Minibinder design against a bacterial core-binding (CB) domain

The target was a bacterial core-binding (CB) domain-containing protein.

Target sequence: MKEQFRIFLINAGYKETTPSGNPSTVYDYLKRIDKVCEWEHTTWENLASRIGQIVTMYDVGGPKEDLGKKSHSAVINALRRYQEFVRSR

Starting binder sequence: QLPYYLYNNPQARYQYYRQQLQQFRYRRRYLRRRAGRGQQRLLQIVDDLYQQLESAVQALENGEDDDEDEDEIQSQFSVIEDLQEALSQ

This is the structural model for those sequences.
């Protein structure tokens, strides 16, 4: 699941590294999905099966909005892109 | 690279970042109005990165403990600039 999402992000146009060679958005989003799996005590596959509910929970107005805003909103953005990936399968 | 007169003046430096964000916001608005259906993904990527970068700059302005390196912030400006240039083609 994680490798397929990485490829999805690259194919969408997200970068793996900055021009200076530092890790960029693809790596960051993979790390944020890993972190959400830790918080929810679940797997990437199980998260995918309920991704719509997870996005709502972490989004503005949801009960975990504060966690969705972590890492300068990269958590909620990563979740939104994971939802798109799941829908695109 | 930052203009040399900003290295020792954090308030001026953060205002410079804000001015750059404002310029990106105007360019994004222009490109969105002209974007074709095939460019919607690149626009989404710019939106994600702009939101995250603005949040990082705000954290610096507020004096929050910096998990975000200013070199990383400058690299993110470069990434958005490159994406907006690709959209203008």
């Amino acid at each position: 699941m994680k490798e397929q999402f990485r490829i999805f992000l690259i194919n969408a146009g997200y970068k793996e590294t900055t021009p200076s060679g530092n890790p960029s958005t693809v790596y960051d989003y993979l790390k944020r999905i890993d972190k959400v799996c830790e918080w929810e005590h679940t797997t990437w596959e199980n998260l995918a099966s309920r991704i719509g509910q997870i996005v709502t929970m972490y989004d503005v107005g949801g009960p975990k909005e504060d966690l969705g805003k972590k890492s300068h909103s990269a958590v909620i953005n990563a979740l939104r892109r994971y939802q798109e990936f799941v829908r695109s399968r | 690279q930052l203009p040399y007169y900003l290295y020792n003046n954090p308030q001026a430096r953060y205002q410079y970042y804000r001015q750059q964000l404002q310029q990106f916001r105007y360019r994004r608005r222009y490109l969105r109005r002209r974007a074709g259906r095939g460019q919607q993904r690149l626009l989404q990527i710019v939106d994600d990165l702009y939101q995250q970068l603005e949040s990082a700059v705000q954290a610096l302005e507020n004096g929050e403990d910096d998990d975000e390196d200013e070199d990383e912030i400058q690299s993110q400006f470069s990434v958005i600039e490159d994406l907006q240039e690709a959209l203008s083609q």

All structures and effects on binding described here were predicted by computer, and none was measured.

Round 1 made two replacements in the binder's fourth helix, Glu72Asp and Asp82Asn. Glu72 had only grazed the target's Asn22 and Pro23, and Asp82 its Pro19. The variant came out far ahead of the starting design in the prediction and became the running best. The binder shifted, with Asp72 forming a salt bridge to target Arg32 and a hydrogen bond to target Ser71, and Asn82 hydrogen bonding to target Ser24, while binder Leu49 left target Thr25. Two marginal positions had become polar anchors, which probably explains the gain, though neither replacement was tested alone.

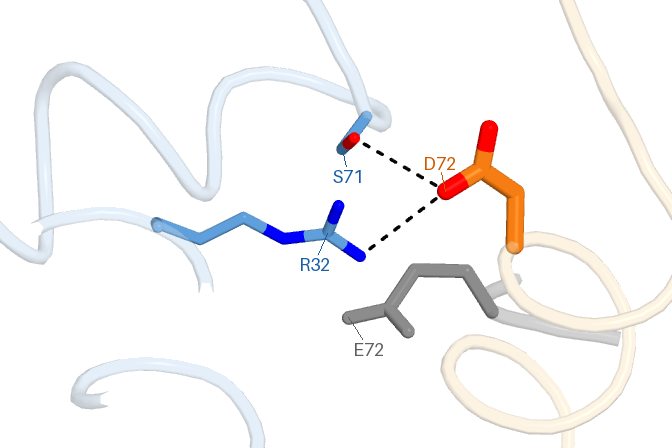
Glu72Asp beside target Arg32 and Ser71, with the old binder laid onto the new pose, the old side chain gray, the new one orange and target residues blue. Only one of the repeated predictions is pictured each time, with dashes for its possible hydrogen bonds; the text follows the consensus of the predictions, so the two can differ.

Round 2 tried Arg41Gly and Gln52Leu in the third helix, and Asp67Glu in a loop. Arg41 had touched the target's Ala12 and hydrogen bonded to its Asn11 backbone. Gln52 had hydrogen bonded to target Tyr29 and Asn77 and rested on Ala74, while Asp67 had no lasting partner. This design scored below the running best and was dropped. Leu52 lay against the same target residues without the hydrogen bonds, and neither Gly41 nor Glu67 held a contact. Glycine both removed an anchoring side chain and tends to loosen helices, so the leucine need not have been responsible.

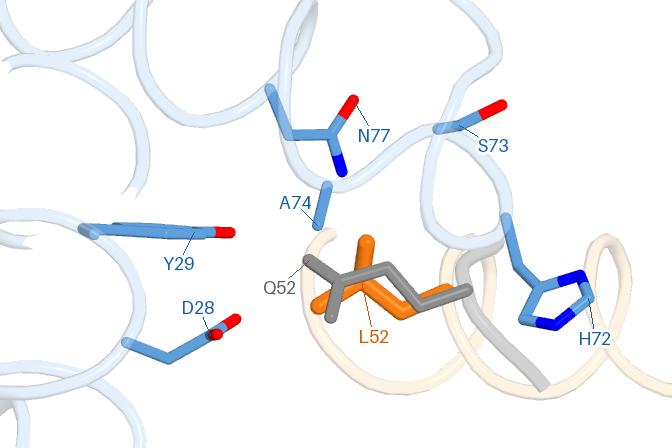
Gln52Leu with target Tyr29, Ala74 and Asn77.

Round 3 combined Gln44Arg, Asp72Ser and Gln76Ile. Gln44 had leaned on target Arg81, Asp72 had engaged target Arg32 and Ser71, and Gln76 had hydrogen bonded to target His72. The combination was predicted to impair binding and was not kept. In a shifted pose, Arg44 sat near the like charge of target Arg81, Ser72 had no stable partner, and Ile76 just brushed target Thr25. Repulsion and the lost salt bridge were both plausible costs.

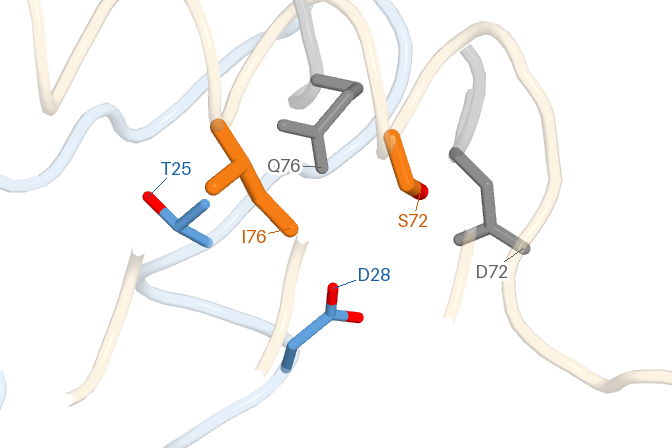
Asp72Ser and Gln76Ile with target Thr25 and Asp28, the old binder laid onto the new pose.

In round 4 the replacements were Ala56Glu, Asp72Glu and Gln74Met. Ala56 had sat against target His72, Asp72 had paired with target Arg32, and Gln74 had skimmed target Asn22. The variant fell far behind in the prediction and was discarded. It could not be placed reliably on the target, leaving no new contacts to read. Glutamate at 72 had also lacked the salt bridge in the starting design, hinting that length matters as well as charge, though Glu56 could have crowded target His72.

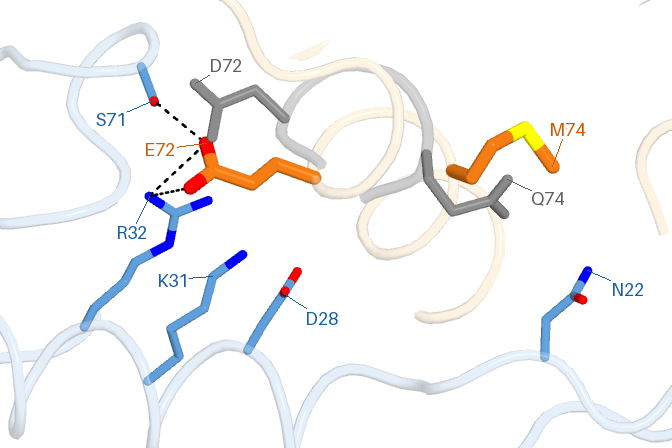
Asp72Glu and Gln74Met near target Asn22, Arg32 and Ser71.

Round 5 introduced Gln52Glu and Asn82Glu, at residues that had hydrogen bonded to the target's Tyr29 and Asn77 and to its Ser24, respectively. A large reduction in affinity was expected, and the running best stood. The modelled position of the binder was uncertain. Both replacements exchanged an amide for a carboxylate, which cannot donate hydrogen bonds and is costly to bury without a positive partner.

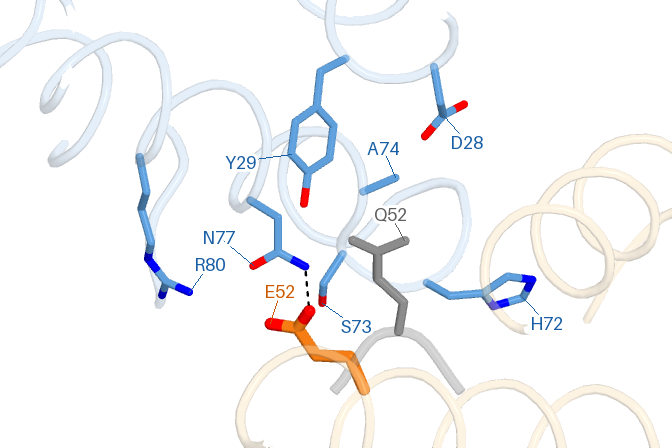
Gln52Glu among target Tyr29, Ala74 and Asn77.

Round 6 paired Asp48Asn with Gln51Arg. Asp48 had formed a salt bridge with target Arg81 and hydrogen bonded to target Tyr14 and, through its backbone, Asn77. Gln51 had hydrogen bonded to target Arg80. The pair was predicted to destabilize the complex severely and was set aside. No dependable arrangement emerged, but removing a negative charge and adding a positive one beside the target's arginines would be expected to turn attraction into repulsion.

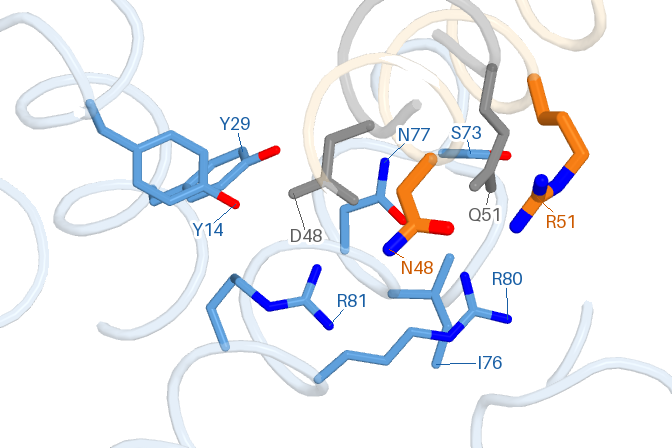
Asp48Asn and Gln51Arg near target Tyr14, Arg80 and Arg81, the variant laid onto the earlier design's pose.

Round 7 shortened two side chains with Ile45Val and Gln52Asn. Ile45 had covered the target's Gly13 and Tyr14, and Gln52 had reached its Tyr29, Ala74 and Asn77. The design scored far below the running best and went no further. Its docking was unresolved. Each replacement kept the chemistry but lost a carbon, so one or both may have fallen short of the target surface.

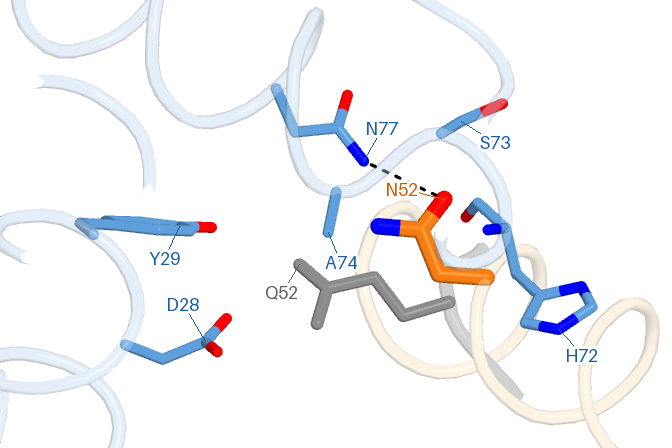
Gln52Asn with target Tyr29, Ala74 and Asn77.

Round 8 brought Glu68Gly, Ser78Thr and Glu81Gln. Glu68 had hydrogen bonded to target His72, and Ser78 to the backbone of target Pro23. Glu81 had nestled against the target loop of Thr18, Pro19 and Ser20, hydrogen bonding to the threonine and serine. Binding was predicted to be greatly impaired, so none was retained. With no trustworthy model of the complex, the cause stayed open. Glutamine may have suited the loop's hydroxyl and backbone donors less well than a carboxylate, or the missing Glu68 side chain may have mattered more.

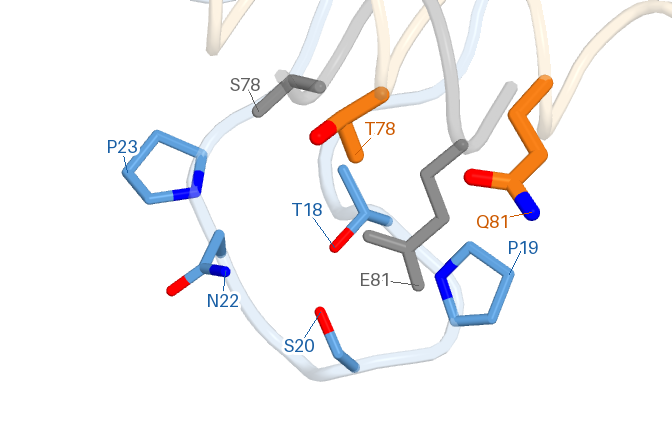
Glu81Gln and Ser78Thr along target Thr18, Pro19, Ser20 and Pro23, the variant laid onto the earlier design's pose.

Round 9 tested Glu68Met and Ser75Asn, where the old side chains had hydrogen bonded to the target's His72 and Asp28, respectively. The prediction put this variant far behind, and the running best was unchanged. Met68 still touched target His72 but lost the hydrogen bond, and Asn75 met target Thr18 and Ser20 instead of Asp28. Binder Leu49 also returned to target Thr25. These contacts recalled the starting design, suggesting that the binder had slid back toward its earlier placement.

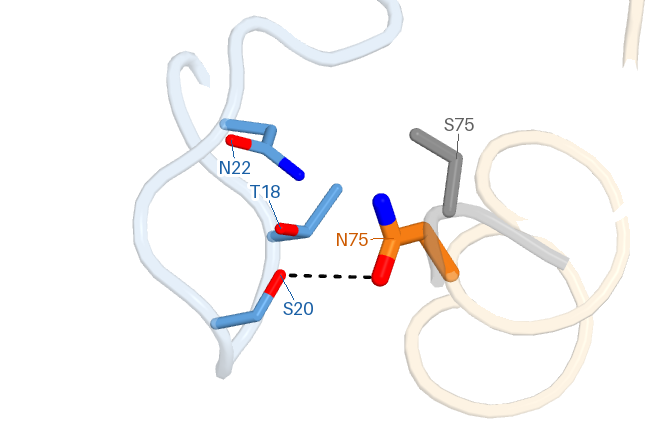
Ser75Asn near target Thr18, Ser20 and Asn22, the old binder laid onto the new pose.

Round 10 consisted of Gln44Ile, Ser75Ala and Glu81Ala. The old residues had contacted the target's Arg81, its Asp28 and its loop from Thr18 to Ser20, in that order. The set was expected to reduce affinity sharply and was rejected. The binder found no convincing seat, plausibly because the alanines stripped hydrogen-bonding groups from the fourth helix.

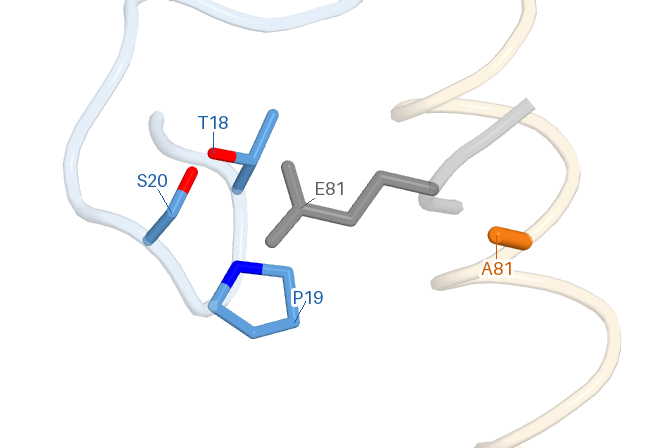
Glu81Ala beside target Thr18, Pro19 and Ser20, the variant laid onto the earlier design's pose.

Round 11 joined Gln51His to Ser75Ala, at positions that had hydrogen bonded to target Arg80 and Asp28. This design also scored far below the running best and was left behind. How it would sit was unclear. A second poor prediction with Ala75 suggested that the serine hydroxyl mattered, although the stiffer histidine could have contributed.

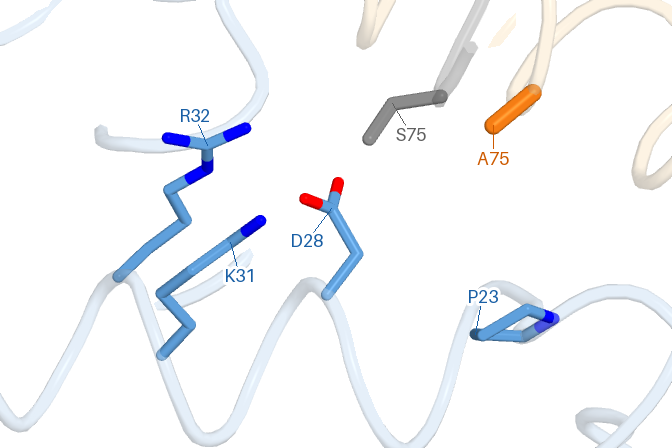
Ser75Ala near target Asp28, Lys31 and Arg32, the variant laid onto the earlier design's pose.

Round 12 changed the third helix with Arg41Gln, Ile45Val and Asp48Met. Together the old residues had covered the target from Asn11 to Tyr14, and Asp48 had paired with target Arg81. Strong destabilization of the complex was predicted, and the variant was dropped. No binding mode was well supported. Methionine could not replace the salt bridge, and valine probably offered less surface to target Tyr14.

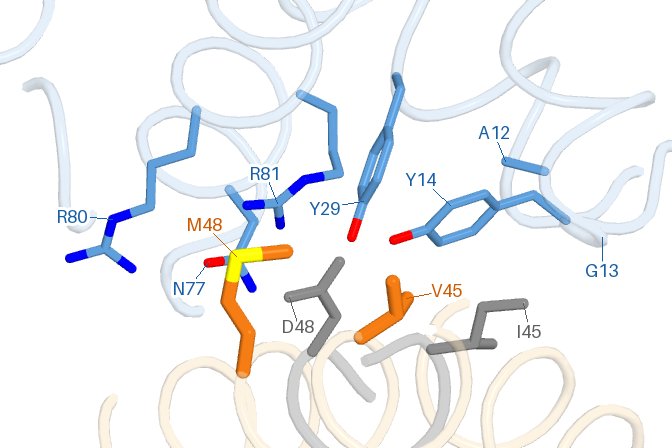
Asp48Met and Ile45Val near target Gly13, Tyr14 and Arg81, the variant laid onto the earlier design's pose.

Round 13 applied Arg41His, Asp48Arg and Ala56Met, whose predecessors had touched the target's Ala12, Arg81 and His72, respectively, among other partners. The design came out far behind in the prediction and was not carried forward. Its placement was too doubtful to interpret, but reversing the charge at 48 next to target Arg80 and Arg81 was a likely liability.

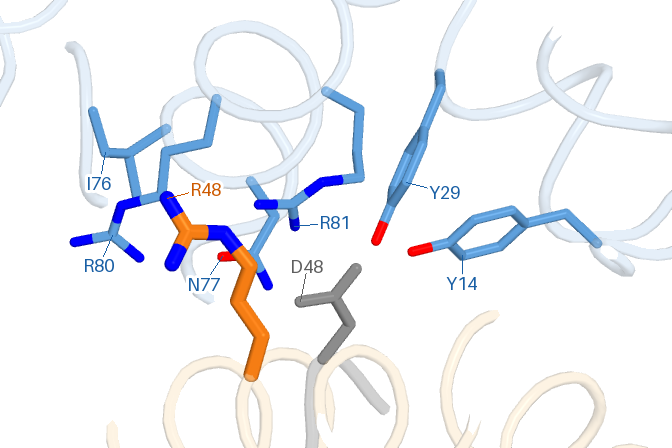
Asp48Arg near target Tyr14, Arg80 and Arg81, the variant laid onto the earlier design's pose.

Round 14 made the replacements Asp71Ser and Glu85Gln. Asp71 had formed a salt bridge with target Lys31, while Glu85 had only glanced off target Pro19. Affinity was expected to fall steeply, and the running best remained. The modelling did not settle on a complex. Both replacements removed negative charge, with the lost lysine pairing the more obvious suspect.

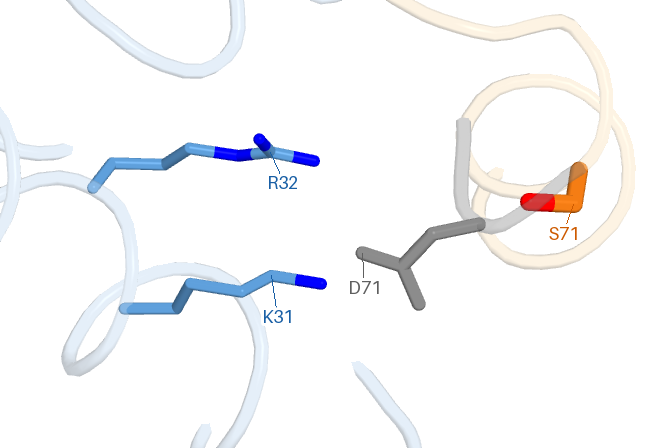
Asp71Ser beside target Lys31 and Arg32, the variant laid onto the earlier design's pose.

Round 15 tried Gln44Asp and Ser75Arg. Gln44 had rested against target Arg81, and Ser75 had hydrogen bonded to target Asp28. The variant scored far below the running best and was discarded, with no credible geometry to inspect. Although each new residue was opposite in charge to its old partner, arginine may have been too bulky for the serine's place, and target Lys31 and Arg32 lay nearby.

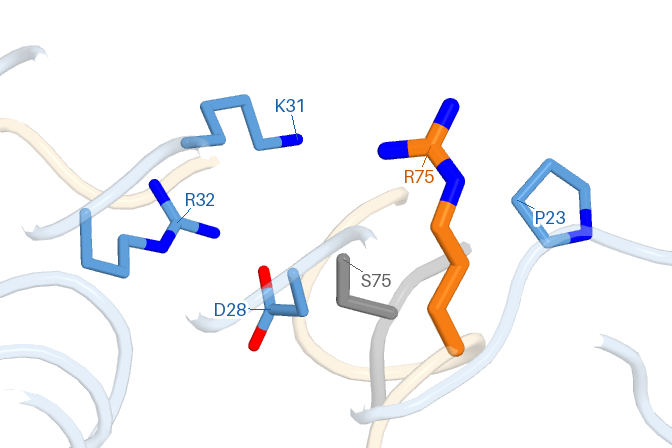
Ser75Arg near target Asp28, Lys31 and Arg32, the variant laid onto the earlier design's pose.

Round 16 combined Asp48Ile and Asn82Thr. Asp48 had bonded with the target's Tyr14, Asn77 and Arg81, and Asn82 with its Ser24. The pair was predicted to impair binding heavily and was not adopted. Thr82 kept the hydrogen bond to target Ser24, whereas Ile48 merely lay against target Arg81, and binder Gln52 lost its bond to target Tyr29. This pointed to the missing carboxylate at 48 as the likelier cause.

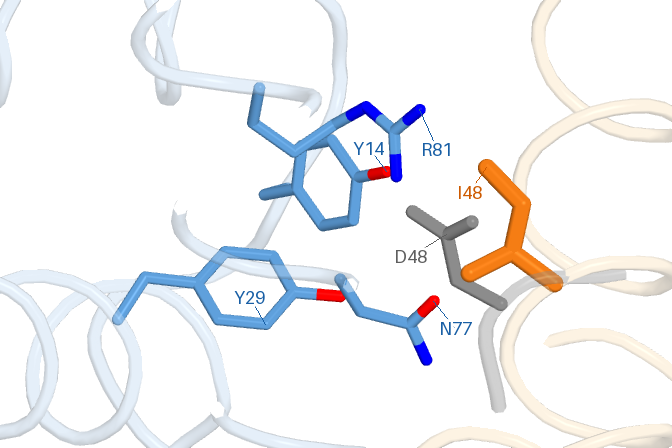
Asp48Ile with target Tyr14, Tyr29, Asn77 and Arg81.

Round 17 introduced Leu2Phe, Gln52Met and Gln76Met. Leu2 had no persistent target contact, Gln52 had hydrogen bonded to target Tyr29 and Asn77, and Gln76 to target His72. The variant came out ahead in the prediction and became the running best. Met52 packed against the target's Tyr29, His72 and Ala74, Met76 also met His72, and Phe2 stayed off the interface. Flexible, nonpolar methionines can mould themselves to aromatic rings, which may have outweighed the lost hydrogen bonds, although no replacement was isolated.

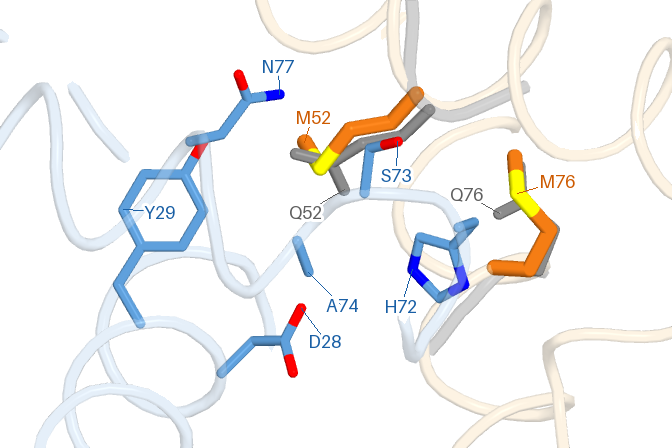
Gln52Met and Gln76Met around target Tyr29, His72 and Ala74.

That design was the best overall, carrying Leu2Phe, Gln52Met, Glu72Asp, Gln76Met and Asp82Asn. It scored far above the starting design, and its interface was predicted with confidence.

Final binder sequence: QFPYYLYNNPQARYQYYRQQLQQFRYRRRYLRRRAGRGQQRLLQIVDDLYQMLESAVQALENGEDDDEDEDDIQSMFSVIENLQEALSQ

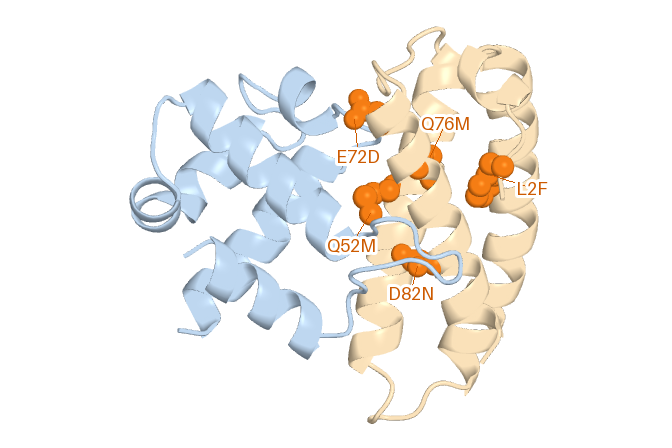
The whole final complex, with the target pale blue, the binder pale orange and side chains that differ from the start as orange spheres.

The predictions favored a binder that met this target's basic residues with short acidic side chains: Asp48 for target Arg81, Asp71 for Lys31 and Asp72 for Arg32. They favored a small hydroxyl, binder Ser75, at target Asp28, and the binder's polar Ser78, Glu81 and Asn82 along the target loop from Thr18 to Ser24. Nonpolar packing suited binder Ile45 over target Gly13 and Tyr14, and binder Met52 and Met76 around target His72. Binder Arg41 finished against target Ala12, with a salt bridge to target Glu84.

Replacements always came in groups, so the cautions for single positions are inferences. The predictions argued against giving up the aspartates or Ser75, adding positive charge near target Arg80 and Arg81, shortening binder positions 45 and 52, or putting a charge at 52 or a large side chain at 56.